Mutating a nanobody against an anti-sigma factor antagonist

The target is an anti-sigma factor antagonist from Actinokineospora.

Target sequence: MNNEPVTATVERGEGRVVVRVSGEVDMATAPVLAEALDRAFTGGDPARVVVDLTGVSFFASSGLALLAQTSARARDTDTDVVVVVAPGGPTERAITVTSMDRSIRVVHDLAGATSDSA

Starting nanobody, numbered sequentially along the chain: QVQLQESGGGLVQAGGSLRLSCAASGRTFSLFTMGWFRQAPGKEREFVAAVILAVGITYYADSVKGRFTISRDNAKNTVFLQMNSLKPEDTAVYYCAGDRFFLRRLQSGKSAYWGKGTQVTVSS

This is the structural model for those sequences.
């Protein structure tokens, strides 16, 4: 188990929220992601939440569980949730192996996730 | 749909302990944040503790930190509140609550699912 620091930032604007994550997401660091996702919904339900995981070097089941809970929340509130992953990276592999991409929209490009092209 | 059932309340002397249980129905129990609230007579319902079930991250109100422990048994769809070093001011109806939201929504007393409550009375 790698103890690399994880960071998560929340940026708001124009009816959307971008949560940017870097580092390793595992049981020890999952609280950082949970708090960032919680902040994304603070002050109401935004029209779109973008979870940018392209900077994530390791993504364990705890990260997947938090994404699953976020997706379930979004279905209840008309919030569009989009996850951005590096193509072929550890986060995309984790999402594909668990079939989570059947319930969460996954893209490879932050520009596409924050524009109307999606 | 989720239904919540509390148990374990009762009368206890100050300094004593009680363990509350909240049994939940539903296959997606592990996708919830579950918590406990309490309401004393004449007071607003207040947050006590919560756990994000999938990852086990816990949160506590300052008034109970160090005395109360929230825990889970996902195989039994059950959440527990171990209450130690009980004080008369802990006397209240304790409610189990759950939602797919994370902590901030639950802490504000907004939840999709609530139990009926269980009475805890701490005598001096």
């Amino acid at each position: 188990m790698n103890n690399e620091p994880v960071t998560a930032t929340v940026e708001r604007g124009e009816g959307r929220v971008v949560v940017r994550v870097s580092g390793e997401v595992d049981m020890a660091t999952a609280p950082v992601l949970a708090e960032a996702l919680d902040r994304a919904f603070t002050g109401g339900d935004p029209a779109r939440v973008v979870v940018d995981l392209t900077g994530v070097s390791f993504f364990a089941s705890s990260g997947l569980a938090l994404l699953a809970q976020t997706s379930a929340r979004a279905r209840d509130t008309d919030t569009d949730v989009v996850v951005v992953v590096a193509p072929g990276g550890p986060t995309e592999r984790a999402i594909t192996v668990t079939s989570m991409d059947r319930s969460i929209r996954v893209v490879h490009d932050l520009a596409g996730a924050t524009s109307d092209s999606a | 749909q989720v239904q919540l059932q509390e148990s374990g309340g009762g009368l206890v002397q100050a300094g004593g302990s009680l363990r509350l249980s909240c049994a939940a129905s539903g296959r997606t129990f592990s996708l919830f944040t579950m918590g406990w609230f309490r309401q004393a007579p004449g007071k607003e319902r207040e947050f006590v503790a919560a756990v994000i079930l999938a990852v086990g991250i816990t949160y506590y109100a300052d008034s109970v930190k160090g005395r109360f422990t929230i825990s889970r048994d996902n195989a039994k769809n059950t959440v527990f509140l171990q209450m130690n070093s009980l004080k008369p001011e802990d006397t209240a109806v304790y409610y189990c609550a759950g939602d797919r939201f994370f902590l901030r929504r639950l802490q504000s007393g907004k939840s999709a699912y609530w139990g009926k409550g269980t009475q805890v009375t701490v005598s001096s």

All structures and binding effects here are computed predictions, not laboratory measurements.

1. Would Leu103Lys, in the binder's CDR3, help or hurt the interaction with the target? Result: Neither, really, by prediction. Leu103 hydrogen-bonds to target Asp38 through the backbone, whereas lysine only grazes target Glu35 and Asp38, forming no salt bridge. Elsewhere, binder Leu31 loses a backbone hydrogen bond to target Gln69, and binder Arg105 no longer sits near target Arg73. Lost bonds and eased repulsion may offset each other. We keep the starting design.

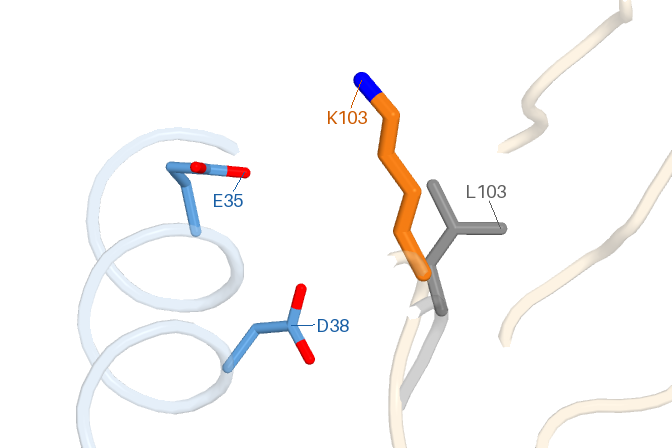
Leu103Lys beside target Glu35 and Asp38, with the old side chain gray, the new one orange and target residues blue. Dashes in these pictures mark polar contacts in a single prediction; the discussion ignores those that don't recur across predictions.

2. How is the thermodynamic favourability of binding affected by Arg100Lys in CDR3? Result: It is predicted to go down. Arg100 makes a backbone hydrogen bond to target Gln69 and rests against target Ala72, although it lies near the target's positive Arg75. With lysine, the binder cannot be placed reliably. Since the charge is preserved, arginine's reach or its broad guanidinium group may be what counts. Arginine stays.

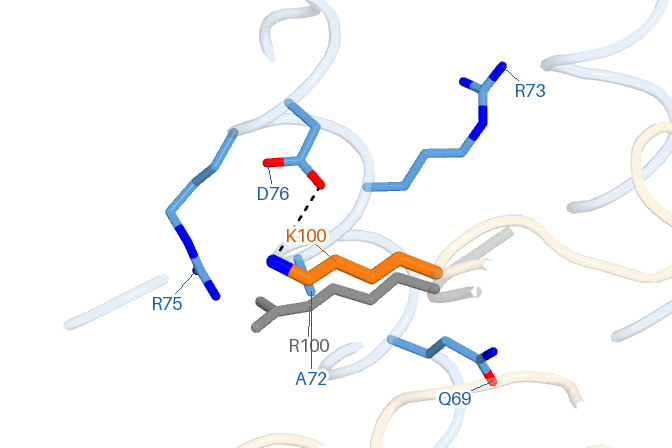
Arg100Lys with target Gln69, Ala72, Arg73, Arg75 and Asp76.

3. Is the CDR2 candidate Val55Met likely to gain or lose affinity? Result: It is predicted to lose a great deal. Val55 nestles against target Ser62 and Leu66, while the methionine candidate has no dependable binding arrangement. Both side chains are hydrophobic, so perhaps this spot accommodates a compact one better than a long, flexible one. We keep valine.

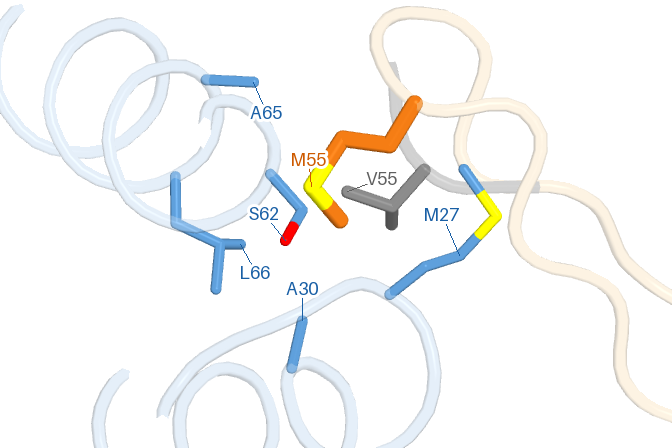
Val55Met with target Met27, Ala30, Ser62, Ala65 and Leu66.

4. In which direction does Thr33Leu, in CDR1, shift affinity? Result: Downward; predicted affinity drops sharply. Thr33 hydrogen-bonds to target Gln69, and with leucine the geometry of the complex becomes uncertain. Leucine has no hydroxyl to offer the glutamine's amide and is also bulkier, so either difference could be responsible. The mutation is dropped.

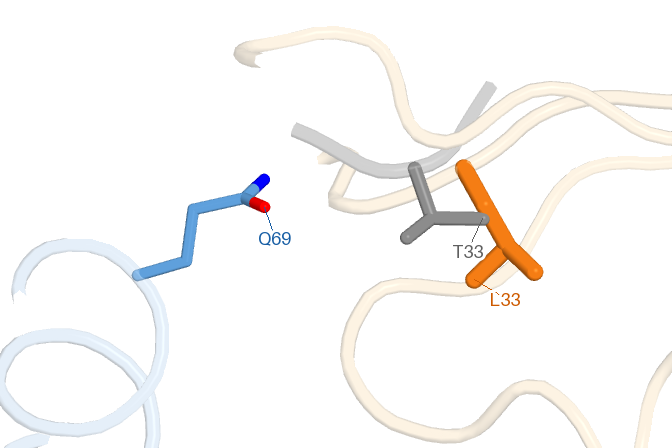
Thr33Leu next to target Gln69.

5. A colleague thinks that Ala54Phe, in CDR2, binds more poorly than the best design so far. Do you agree? Result: The prediction agrees, by a wide margin. Ala54 only brushes target Ala65, and the phenylalanine candidate finds no convincing placement. A light contact need not mean spare room, and an aromatic ring may simply be too large here. Alanine stays.

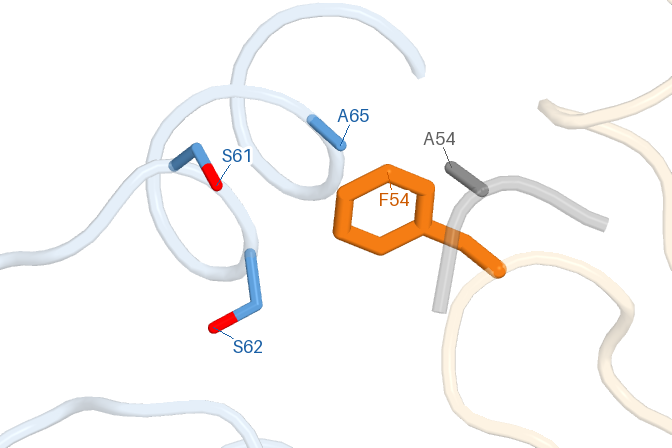
Ala54Phe with target Ser61, Ser62 and Ala65.

6. Would Thr33Val bind less well than the best design so far? Result: Yes, it is expected to bind far less well. Valine nearly matches threonine in shape, but has a methyl in place of the hydroxyl. Where threonine hydrogen-bonds to target Gln69, valine gives no trustworthy contacts. Together with Thr33Leu, this points to the missing hydroxyl more than to size. We keep threonine.

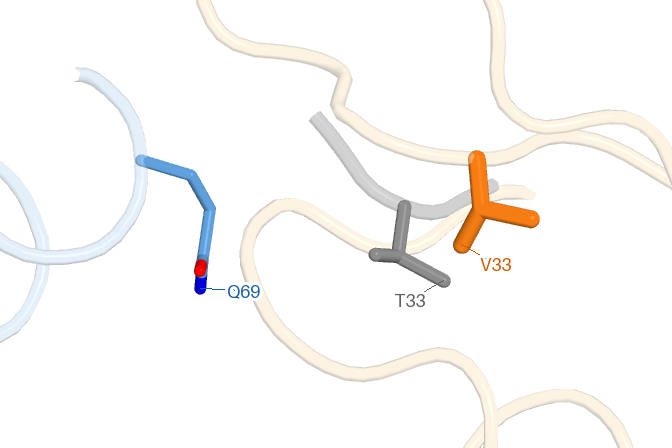
Thr33Val next to target Gln69.

7. Would Arg105Lys, in CDR3, help or hurt? Result: It is predicted to help. Arg105 lies close to target Arg73, positive beside positive, whereas lysine makes no persistent contact. Binder Ile52 now meets target Leu66, and binder Phe102 meets target Ala34. Meanwhile, binder Leu31 loses its backbone hydrogen bond to target Gln69, and binder Val55 leaves target Leu66. Reduced repulsion and rearranged packing could both contribute. This candidate becomes the best design so far.

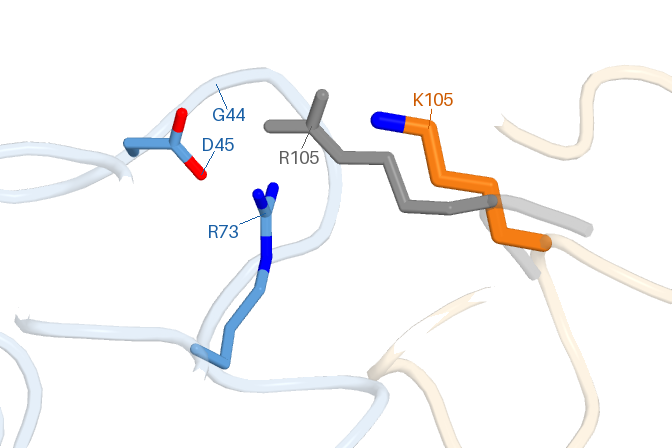
Arg105Lys with target Gly44, Asp45 and Arg73.

8. What does Ile52Gln, in CDR2, do to the favourability of binding? Result: It goes down steeply in the prediction. Ile52 makes the newly acquired hydrophobic contact with target Leu66, and the glutamine candidate cannot be positioned with confidence. A polar amide is plausibly a poor partner for a leucine side chain, which cannot replace its hydrogen bonds to water. Isoleucine stays.

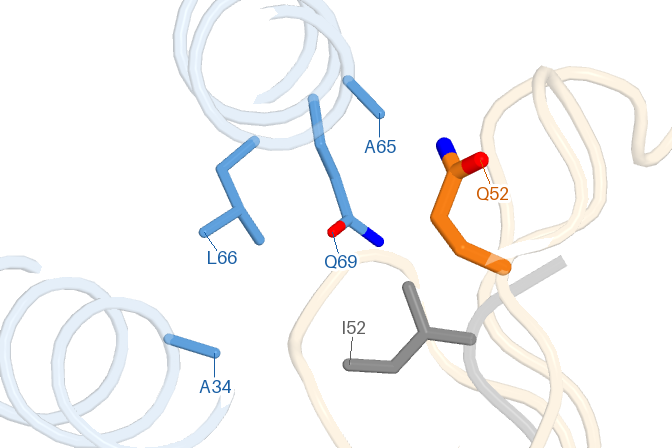
Ile52Gln with target Ala34, Ala65, Leu66 and Gln69.

9. Should we expect Leu31Gln, in CDR1, to gain or lose affinity? Result: We should expect it to lose affinity. Leu31 sits against target Ala68, while glutamine only skims target Ala68, Gln69 and Ala72. The alanine's methyl group probably favors a nonpolar neighbor, and the new amide gains no hydrogen bond in exchange. We keep leucine.

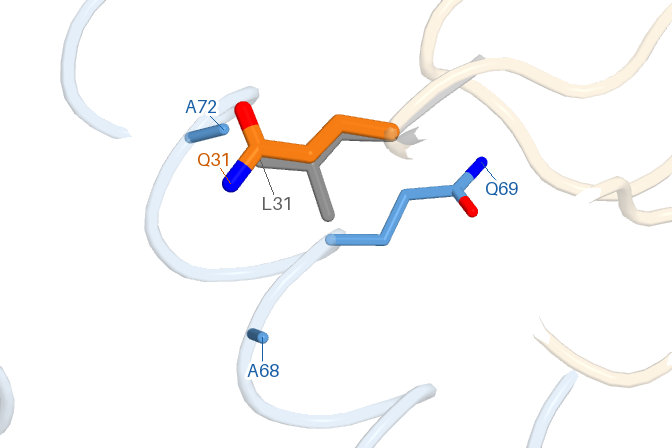
Leu31Gln with target Ala68, Gln69 and Ala72.

10. Which way does Phe102His, in CDR3, move affinity? Result: Downward, with a large predicted drop. Phe102 lies against target Ala34, Leu37, Asp38, Leu66 and Gln69, spanning two helical stretches, and makes a backbone hydrogen bond to Asp38. Histidine leaves the binding mode unresolved. Its smaller, more polar ring presumably suits this leucine-lined patch poorly. Phenylalanine stays.

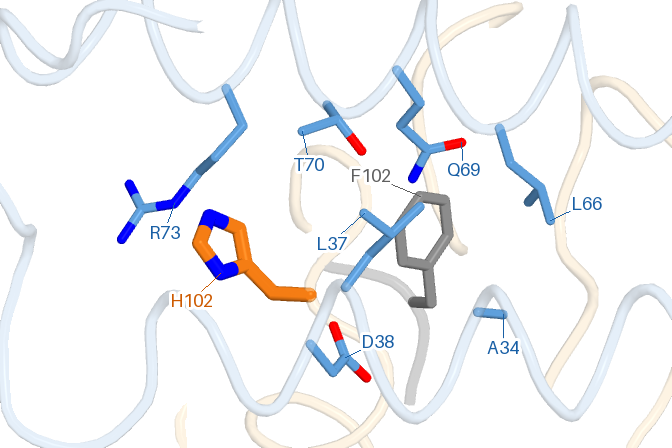
Phe102His, laid onto the earlier design's pose, with target residues including Ala34, Leu37, Asp38, Leu66 and Gln69.

11. Is it true, as a colleague suggests, that Leu31Ile binds more poorly than the best design so far? Result: Yes, much more poorly, as modelled. Leucine's contact with target Ala68 gives way to a complex too uncertain to interpret. Isoleucine is equally large and similarly hydrophobic, but branches nearer the backbone, which suggests that shape matters here. The mutation is set aside.

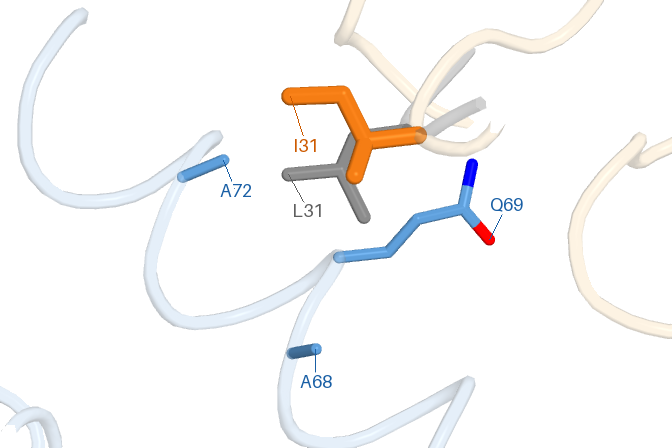
Leu31Ile with target Ala68, Gln69 and Ala72.

12. Would Leu31Ser bind less well than the best design so far? Result: Yes, predicted binding is far weaker. No reliable arrangement emerges, but a short, polar serine probably cannot cover target Ala68 as leucine does. Leucine has now outperformed a longer polar residue, an isomer and a small polar residue, and it stays.

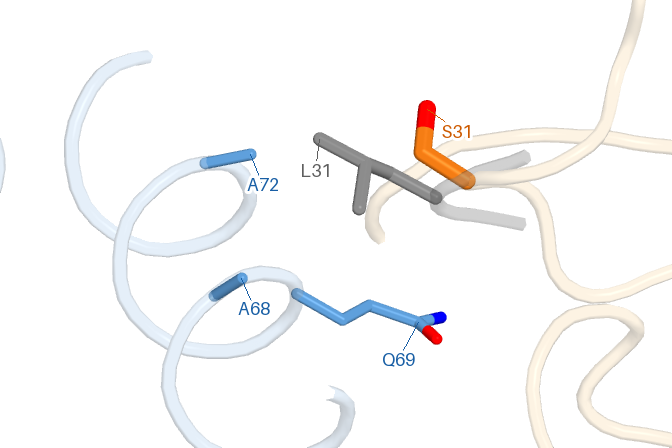
Leu31Ser with target Ala68, Gln69 and Ala72.

13. Does Tyr59Arg, in CDR2, help or hurt the interaction? Result: It helps, according to the prediction. Tyr59 makes only glancing contact with target Pro31 and Ala34, and arginine has no lasting partner, so the contacts do not explain the gain. Longer-range attraction to target Glu35 is conceivable but remains a guess. The mutation joins Arg105Lys in the best design so far.

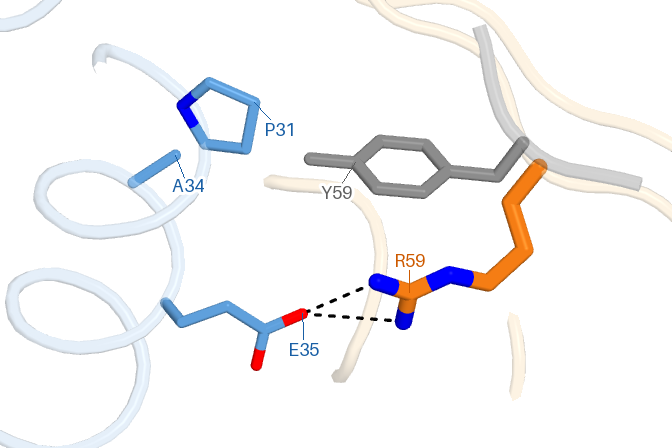
Tyr59Arg with target Pro31, Ala34 and Glu35.

14. How does Arg100Asp affect the thermodynamic favourability of binding? Result: Computed favourability falls greatly. In the best design so far, Arg100 makes a backbone hydrogen bond to target Gln69, lies along target Ala72 and Arg73, and forms a salt bridge with target Asp76. The aspartate candidate's placement is doubtful, but a short, negative side chain would forfeit that bridge and might repel Asp76. We keep arginine.

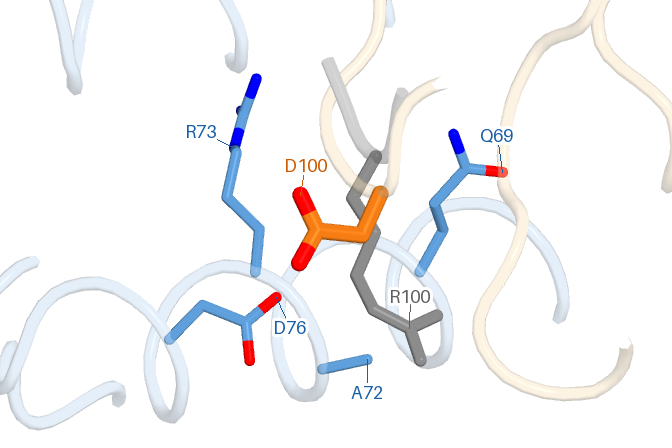
Arg100Asp, laid onto the earlier design's pose, with target Gln69, Ala72, Arg73 and Asp76.

15. Is Phe32Asn, in CDR1, likely to gain or lose affinity? Result: It is predicted to lose heavily. Phe32 hardly reaches target Gln69, whereas asparagine hydrogen-bonds to it. Binder Ala54, Val55 and Ile57 also gain contacts with target Gln69, Leu66 and Met27, respectively. However, binder Thr33 loses its hydrogen bond to Gln69, and binder Leu31 and Ile52 lose their packing against target Ala68 and Leu66. The lost interactions seem worth more than the new ones, and the ring may help hold CDR1 in shape. Phenylalanine stays.

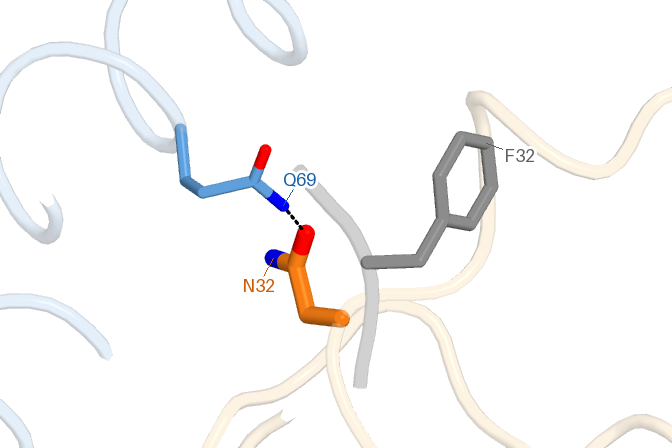
Phe32Asn next to target Gln69.

16. In which direction does Phe101Gly, in CDR3, shift affinity? Result: Upward; predicted affinity rises greatly. Phe101 leans on target Arg73, while glycine gives up that packing and makes a backbone hydrogen bond to target Gln69. Removing the ring, or freeing the backbone, may let the loop settle more favorably. The gain comes even though binder Lys105 now approaches the like-charged target Arg73. This mutation is kept.

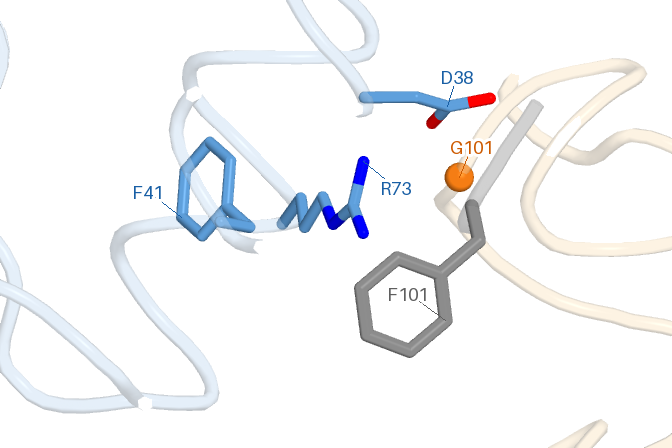
Phe101Gly with target Asp38, Phe41 and Arg73.

The best design overall is Tyr59Arg/Phe101Gly/Arg105Lys, which is predicted to bind far better than the starting nanobody and has a confidently modelled interface.

Final sequence: QVQLQESGGGLVQAGGSLRLSCAASGRTFSLFTMGWFRQAPGKEREFVAAVILAVGITRYADSVKGRFTISRDNAKNTVFLQMNSLKPEDTAVYYCAGDRGFLRKLQSGKSAYWGKGTQVTVSS

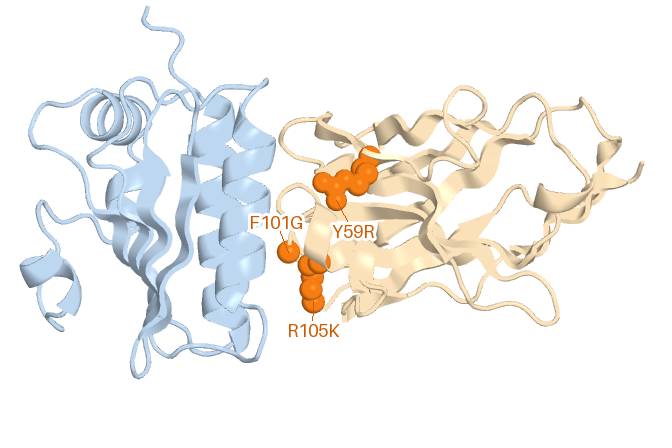
The whole final complex, with the target pale blue, the binder pale orange and the side chains that differ from the start as orange spheres.

What, then, does this target want from a binder? The predictions favor hydrogen bonds gathered around target Gln69, supplied by binder Thr33 and, through backbone bonds, by Arg100 and Gly101. Position 33 appears to need its hydroxyl, and position 101 does much better with glycine than with phenylalanine. Position 100 prefers arginine, which reaches target Asp76, even over lysine.

Around these bonds, the predictions favor closely fitted hydrophobic side chains. Binder Phe102 covers the patch around target Leu37 and Leu66, while binder Leu31, Ile52, Val55 and Ile57 meet target Ala68, Leu66, Ser62 and Pro31, respectively. On the acidic helix, target Asp38 takes backbone hydrogen bonds from binder Phe102, Arg104 and Lys105, and Arg104 forms a salt bridge with target Glu35, although no candidate tests Arg104 or Ile57. At the binder's margins, arginine is favored over tyrosine at 59 and lysine over arginine at 105, while 103 accepts leucine or lysine.

The predictions argue against extra bulk at binder positions 54 and 55, polar replacements at 31, 32, 52 and 102, and a negative charge at 100. They also discourage assuming that a similar side chain is a safe substitute, or accepting a new hydrogen bond at the expense of the established contacts around target Gln69.